Designing a minibinder against a C40 family peptidase

A tryptophan in one of the target's loops offers a broad aromatic face, and side chains from both a helix and the strands of the starting binder gather around it. The target is a C40 family peptidase from Lactobacillales, possibly just one domain of it, and the binder has 71 residues. All structures and binding outcomes here are computed, not measured.

Target sequence: SQSVNGSAIVSEAMKYLGTPYVWGGTTPNGFDCSGFTQYVFAKVGISLPRVTYDQEYSGTVISINEAKAGDLLFWGSRGSTHHVAIALGGGQYIHAPTTGQSVSVSGYSYYAPSFAVRVN

Starting binder: DENLSDEELFEKLLDAFRELFEKGTVIPEFANRRDYVLVVIIYKNGKEKPYRVSYKLMRKLQKQVEKELAQ

This is the structural model for those sequences.
């Protein structure tokens, strides 16, 4: 399949709404931010590395204004990112946010990412 | 930047989560590094404050936060 299929990635990601954030989590029993992206992309046939600062090198860097459904969104400086989400388009994203919260949809107006990566 | 004991760091981070749940005025984020967890507290004014947290302390923090939210 095409390695950059935004519709398939978003469809898969949405299955996990409400899954608890668990630091270190990589499965639907609980995810951390990069464990969530890793799991979702694996389900559509794309292998991502475990941690955010490695995941940011999985494709082409683009601005958050050019990000489309299925792109990865990163927070922090290149090489030192501390959070990752899956773009839904229109300034929205789905992510595993932090302990005590669950996989959920949020938006740039609440907490804007630093840059995006289109996985290839 | 401050030289906090593990107990002081634990309490500071736990207070950040309590503030998140009560007021929504901070965002605590976790990023794995090779030998520690980077915990970044993001404040309403955009200021970010990073803390280096051992994996052991991070496990304790996660359990305590989950316990407080179970009610």
């Amino acid at each position: 399949s095409q390695s950059v299929n935004g519709s398939a990635i978003v469809s898969e990601a949405m299955k996990y709404l409400g899954t608890p954030y668990v630091w270190g989590g990589t499965t639907p029993n609980g995810f951390d931010c990069s464990g969530f992206t890793q799991y979702v992309f694996a389900k559509v046939g794309i292998s991502l590395p475990r941690v955010t600062y490695d995941q940011e090198y999985s494709g082409t860097v683009i601005s958050i204004n050019e990000a489309k459904a299925g792109d990865l969104l990163f927070w922090g400086s290149r090489g030192s990112t501390h959070h990752v989400a899956i773009a839904l388009g229109g300034g929205q994203y789905i992510h595993a946010p932090t302990t005590g919260q669950s996989v959920s949809v949020s938006g740039y107006s609440y907490y804007a990412p630093s840059f995006a990566v289109r996985v290839n | 930047d401050e030289n906090l004991s593990d107990e002081e760091l634990f309490e500071k981070l736990l207070d950040a989560f309590r503030e998140l749940f009560e007021k929504g005025t901070v965002i605590p984020e976790f990023a794995n590094r090779r030998d520690y967890v980077l915990v970044v507290i993001i404040y309403k004014n955009g200021k970010e404050k990073p803390y280096r947290v051992s994996y052991k302390l991070m496990r304790k923090l996660q359990k305590q936060v989950e316990k407080e939210l179970a009610q």

That tryptophan is Trp23. The site also includes the target's loop from Pro97 to Gln101, its strand residues His82 and His83, and Tyr53, Tyr110 and Tyr111. Each variant is made from the best design so far, the template, and compared with it.

True or false: L69E would cost the binder some of its binding to the target. Prediction: true, binding is lost. Leu69, near the end of the binder's second helix, rests against the target's Gly100. The glutamate variant has no reliable pose, but a charge is plausibly unwelcome where a glycine offers nothing to balance it.

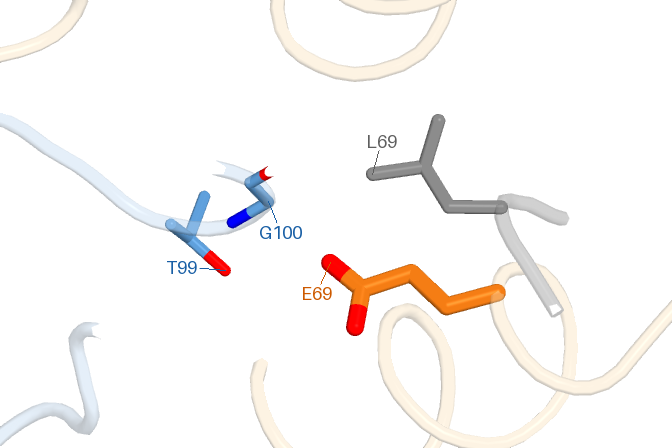
L69E beside target Thr99 and Gly100, with the old side chain gray, the new one orange and target residues blue, as in every close-up. Each close-up shows one of several predicted models, with close polar atoms joined by dashes; the text follows the consensus of the predictions, so the two can differ.

If we introduced L69Q, should we expect the binder to improve? Prediction: no, expect no meaningful change. Glutamine trades leucine's packing for a hydrogen bond to the backbone of target Gly100. A polar group is acceptable here, which suggests that glutamate's difficulty is its charge. We keep leucine.

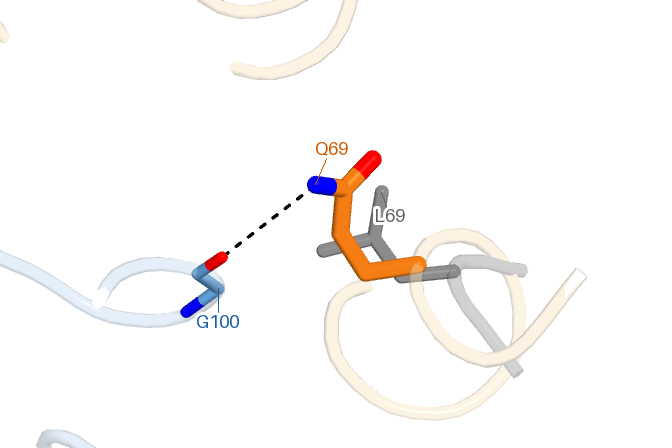
L69Q beside target Gly100.

How does predicted affinity change with A31G? Prediction: it falls. Ala31, in the binder's first strand, sets its methyl group against the target's His82. The variant cannot be placed with confidence. Glycine removes that group and frees the backbone, and either could be the cost.

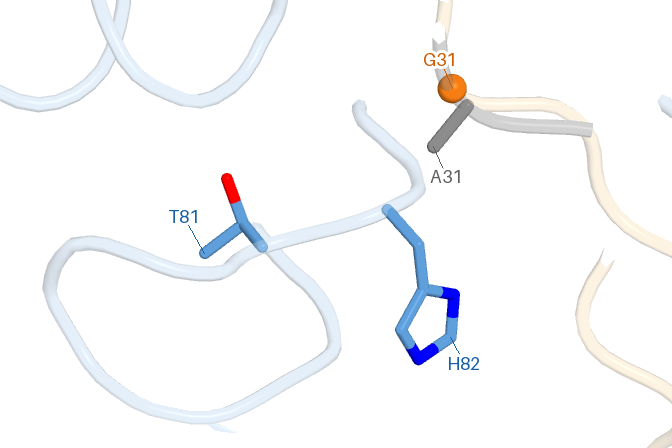
A31G with target Thr81 and His82.

Had we chosen N32D, would the binder hold the target more firmly? Prediction: no, about as firmly as before. Asn32, in the same strand, hydrogen bonds to target Trp23. Aspartate loses that bond while its backbone makes one to target Tyr53, perhaps an even exchange. Asparagine stays.

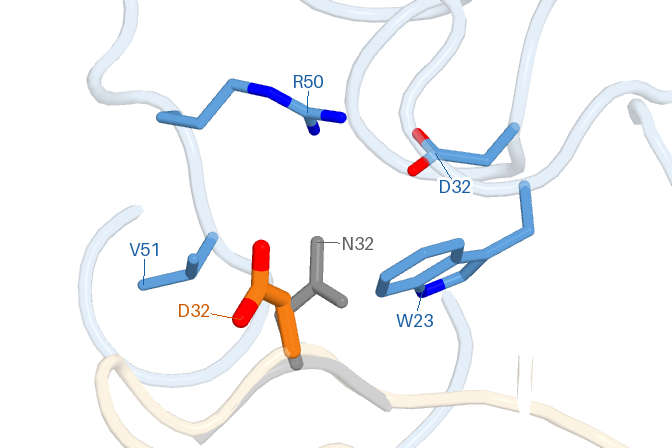
N32D with the target's Trp23, Asp32, Arg50 and Val51.

Is the F30G variant a stronger or weaker binder than the template? Prediction: weaker. Phe30 reaches from the first strand to the target's Tyr21, Trp23 and Thr99. No dependable pose emerges with glycine, which presumably leaves a hollow where a ring nestled among aromatic neighbors.

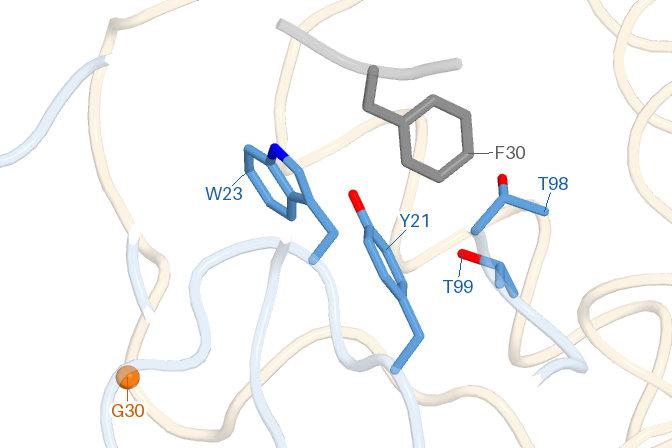
F30G, laid onto the earlier design's pose, with target Tyr21, Trp23, Thr98 and Thr99.

True or false: R33G would cost the binder some of its binding. Prediction: true, it loses some. Arg33, in the loop after the first strand, lies against target Tyr53 and hydrogen bonds to the backbone of target Ser80 and Thr81. The variant's placement is uncertain, but glycine has no side chain to lay across a tyrosine, and it may also loosen the loop.

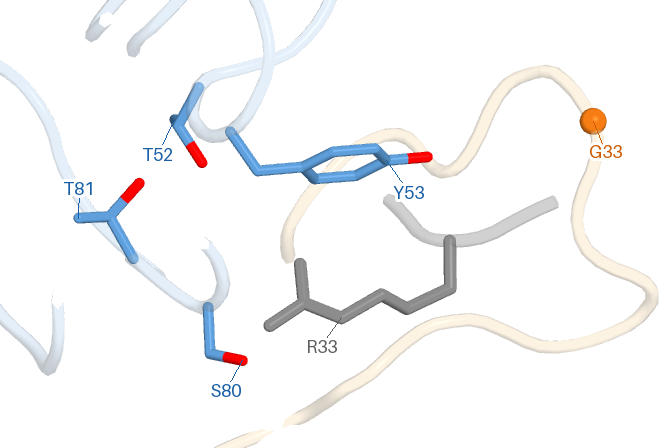
R33G, laid onto the earlier design's pose, with target Thr52, Tyr53, Ser80 and Thr81.

If we introduced M58L, should we expect an improvement? Prediction: no, expect a decline. Met58, in the second helix, leans on the target's Trp23. Leucine is also hydrophobic, yet gives no trustworthy pose. Perhaps a flexible, unbranched chain can follow the ring's surface where a branched one cannot.

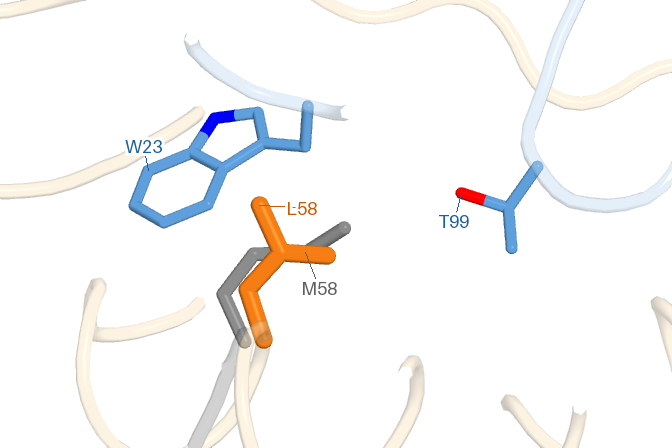
M58L, laid onto the earlier design's pose, with target Trp23 and Thr99.

What happens to predicted affinity with I27E? Prediction: it drops. Ile27, in the first strand, sits against the target's Tyr110 and Tyr111. The variant's position is unresolved, but a carboxylate prefers water and is probably a poor replacement for hydrocarbon against these rings.

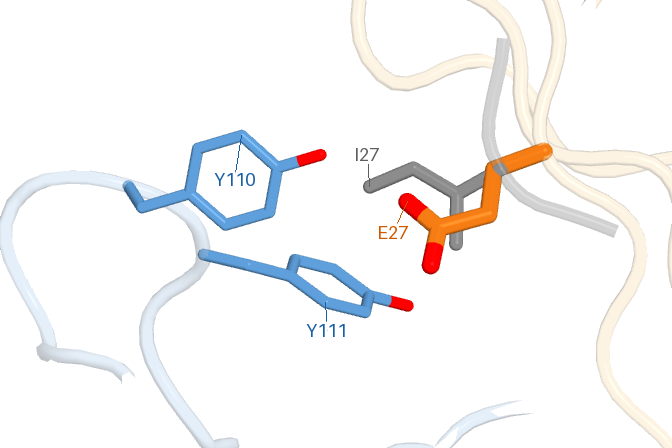
I27E with target Tyr110 and Tyr111.

Had we chosen Q62I, would the binder grip more firmly? Prediction: yes, more firmly. Gln62, in the second helix, touches target Trp23 and Thr99 and hydrogen bonds to the Trp23 backbone. Isoleucine keeps only the Thr99 contact, where a nonpolar partner may suit the threonine's methyl group.

The surroundings shift too. Binder Leu20, Phe21 and Asn32 gain packing on target Gln101, Thr99 and Trp23, respectively, while binder Ile27, Phe30 and Leu69 lose it on target Tyr111, Thr99 and Gly100. No single contact accounts for the gain. Q62I enters the template.

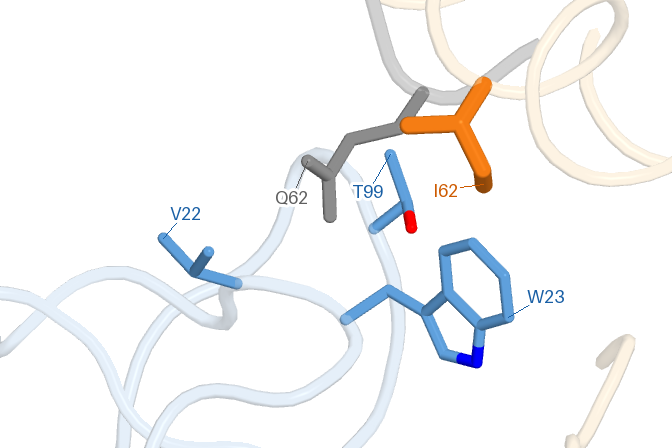
Q62I with target Val22, Trp23 and Thr99.

Is the F17L variant stronger or weaker than the template? Prediction: much weaker. Phe17, in the first helix, presses on the target's Thr99. With leucine there is no credible pose. The smaller side chain may fall short of the threonine, or support the binder's own fold less well.

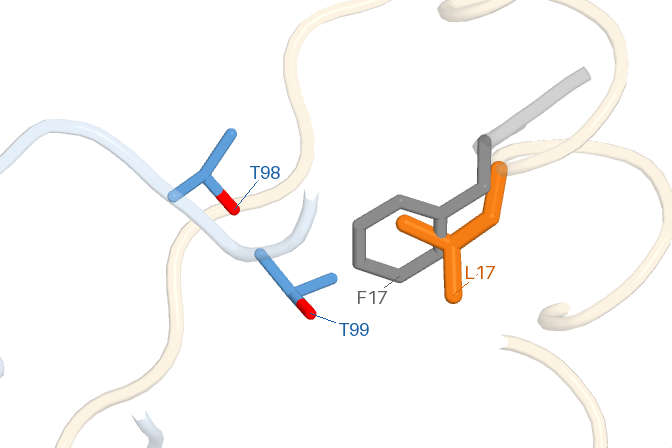
F17L with target Thr98 and Thr99.

True or false: E29R would cost the binder some of its binding. Prediction: false, it gains a great deal. Glu29, in the first strand, hydrogen bonds to target His82 and contacts His83 and Tyr111. Arginine lies along both histidines and hydrogen bonds to the backbone of target Pro97, although binder Leu20 and Phe21 give up their recently gained contacts. Its flat end may suit these rings, or shedding the negative charge may be what matters. E29R is carried forward.

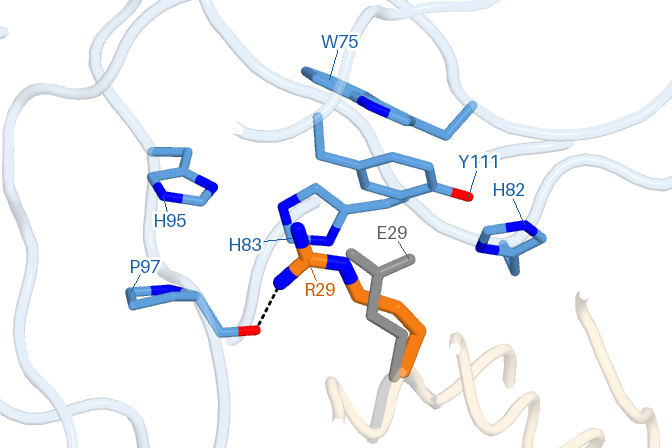
E29R with target Trp75, His82, His83, His95, Pro97 and Tyr111.

If we now introduced R29H, should we expect the binder to improve? Prediction: yes, improvement is expected. Histidine gives up arginine's bond to target Pro97, but keeps the packing on His82 and His83, adds Trp75 and Tyr111, and hydrogen bonds to His82. A ring seems to fit this aromatic cluster well, and a positive charge appears unnecessary. His29 joins the template.

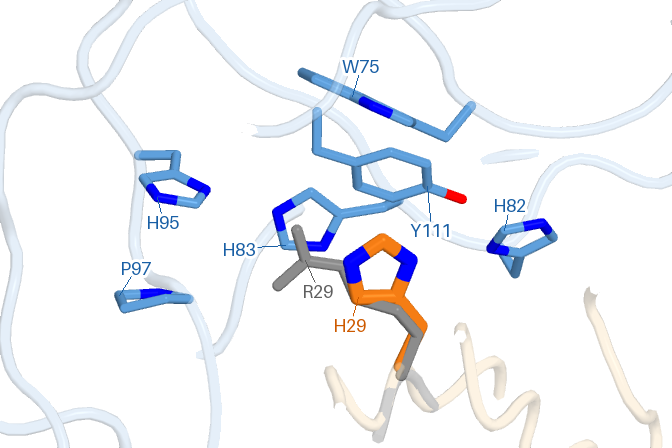
R29H with target Trp75, His82, His83, His95, Pro97 and Tyr111.

How does predicted affinity respond to H29P/I42V? Prediction: it falls steeply. His29 occupies the cluster just described, and Ile42, in the binder's second strand, touches target Tyr111. The variant yields no convincing pose. Proline lacks histidine's aromatic ring and tends to disrupt strands, making it the likelier cause, but this variant cannot separate the swaps.

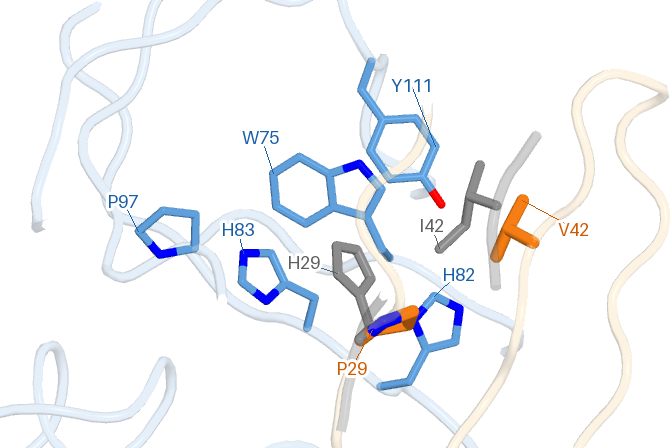
H29P/I42V with target Trp75, His82, His83, Pro97 and Tyr111.

Had we chosen F17Y, would the binder hold on more firmly? Prediction: no, less firmly. Tyrosine keeps phenylalanine's contact with target Thr99 and adds a hydrogen bond to Thr98, so the contacts do not explain the decline. The bond may not repay the cost of taking a hydroxyl out of water. With leucine also disfavored, phenylalanine stays.

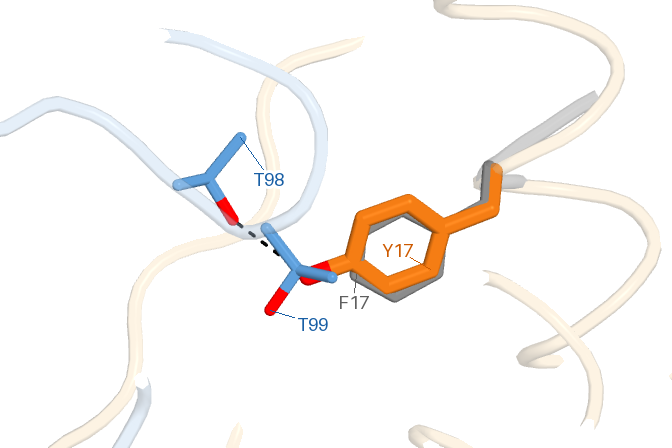
F17Y with target Thr98 and Thr99.

Is the R59K variant stronger or weaker than the template? Prediction: neither, it is about on par. At this position in the second helix, arginine and lysine both lie against target Trp23. Each offers a long chain with a positive tip, which suits a tryptophan ring. We keep arginine.

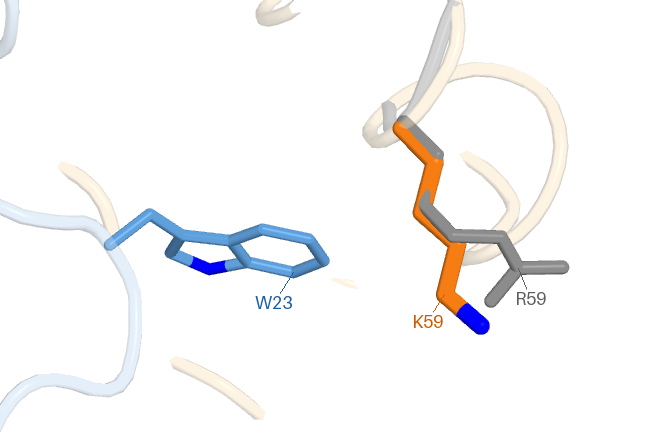
R59K beside target Trp23.

True or false: R33K/I42V would cost the binder some of its binding. Prediction: false, it gains binding. In this template, Arg33 only packs against target Tyr53, and lysine does likewise. Valine preserves isoleucine's contact with target Tyr111. Elsewhere, binder Ile27 leaves target Tyr110 and meets Thr98, binder Ala31 reaches target Tyr53, and binder Leu69 returns to target Gly100, while binder Glu48 loses a hydrogen bond to target Tyr111.

The benefit may come from this resettling, and neither swap can be credited alone. Both enter the template. Valine's acceptance here also strengthens our suspicion of proline in H29P/I42V.

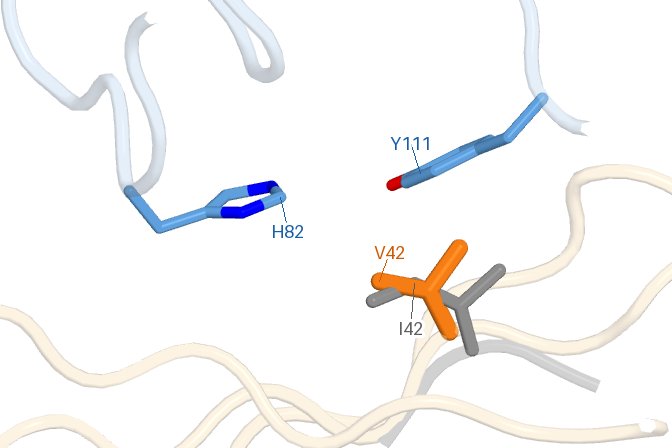
The I42V swap with target His82 and Tyr111.

If we introduced I27M, should we expect the binder to improve? Prediction: no, expect little difference. Methionine touches the same target residues that isoleucine now does, Pro97, Thr98 and Tyr111, and binder Lys44 gains contact with target Tyr110 and Tyr111. Recalling I27E, we can infer that nonpolar character matters more here than exact shape. Isoleucine stays.

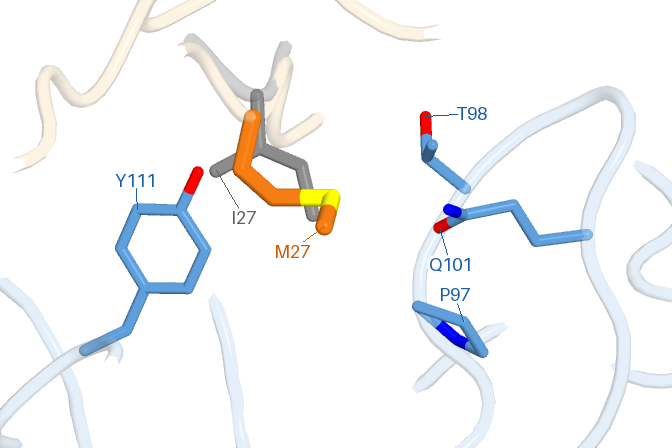
I27M with target Pro97, Thr98, Gln101 and Tyr111.

What does H29Y do to predicted affinity? Prediction: it holds steady. In this template, His29 contacts target Trp75, His82 and His83 and hydrogen bonds to His82. Tyrosine keeps the packing on both histidines, exchanges Trp75 for Tyr111 and loses the hydrogen bond, while other contacts are gained and lost around the interface. Either ring apparently serves, so that bond seems dispensable. Histidine stays.

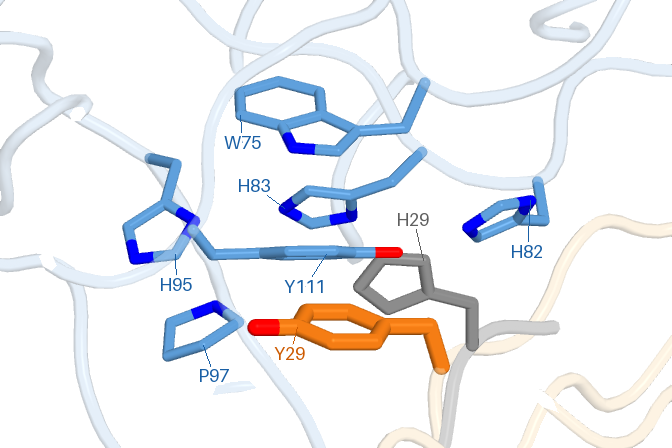
H29Y with target Trp75, His82, His83, His95, Pro97 and Tyr111.

The best design overall carries E29H/R33K/I42V/Q62I. It has a confidently modelled interface and is predicted to bind far better than the starting design.

Final binder: DENLSDEELFEKLLDAFRELFEKGTVIPHFANKRDYVLVVIVYKNGKEKPYRVSYKLMRKLIKQVEKELAQ

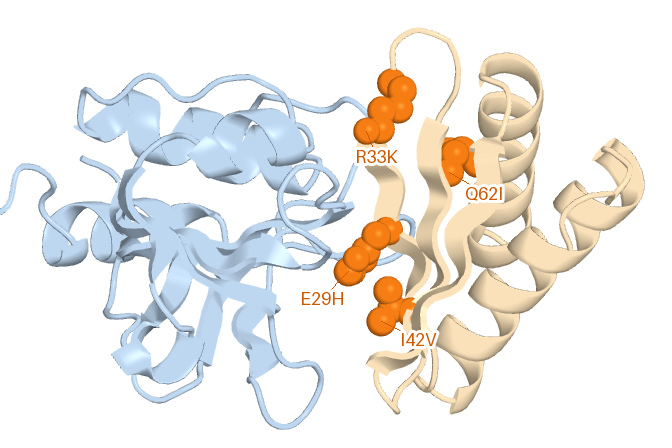
The final complex, with the target pale blue, the binder pale orange and the side chains that differ from the start as orange spheres.

So what does this target want? Around its Trp23, the predictions favor an aromatic ring at binder position 30, methionine over leucine at 58, and arginine or lysine at 59. Against its loop from Pro97 to Gly100, they favor phenylalanine at 17, isoleucine at 62, a nonpolar chain at 27, and an uncharged one at 69. Beside its His82 and His83, they favor histidine or tyrosine at 29, the position with the largest modelled gain, and alanine over glycine at 31. Lysine at 33, on the target's Tyr53, and valine at 42, on its Tyr111, are favored as a pair.

The predictions argue against glutamate at 27, 29 or 69, glycine at 30, 31 or 33, leucine or tyrosine at 17, and probably proline at 29. Across these variants, well-matched packing appears to count for more than an added hydrogen bond.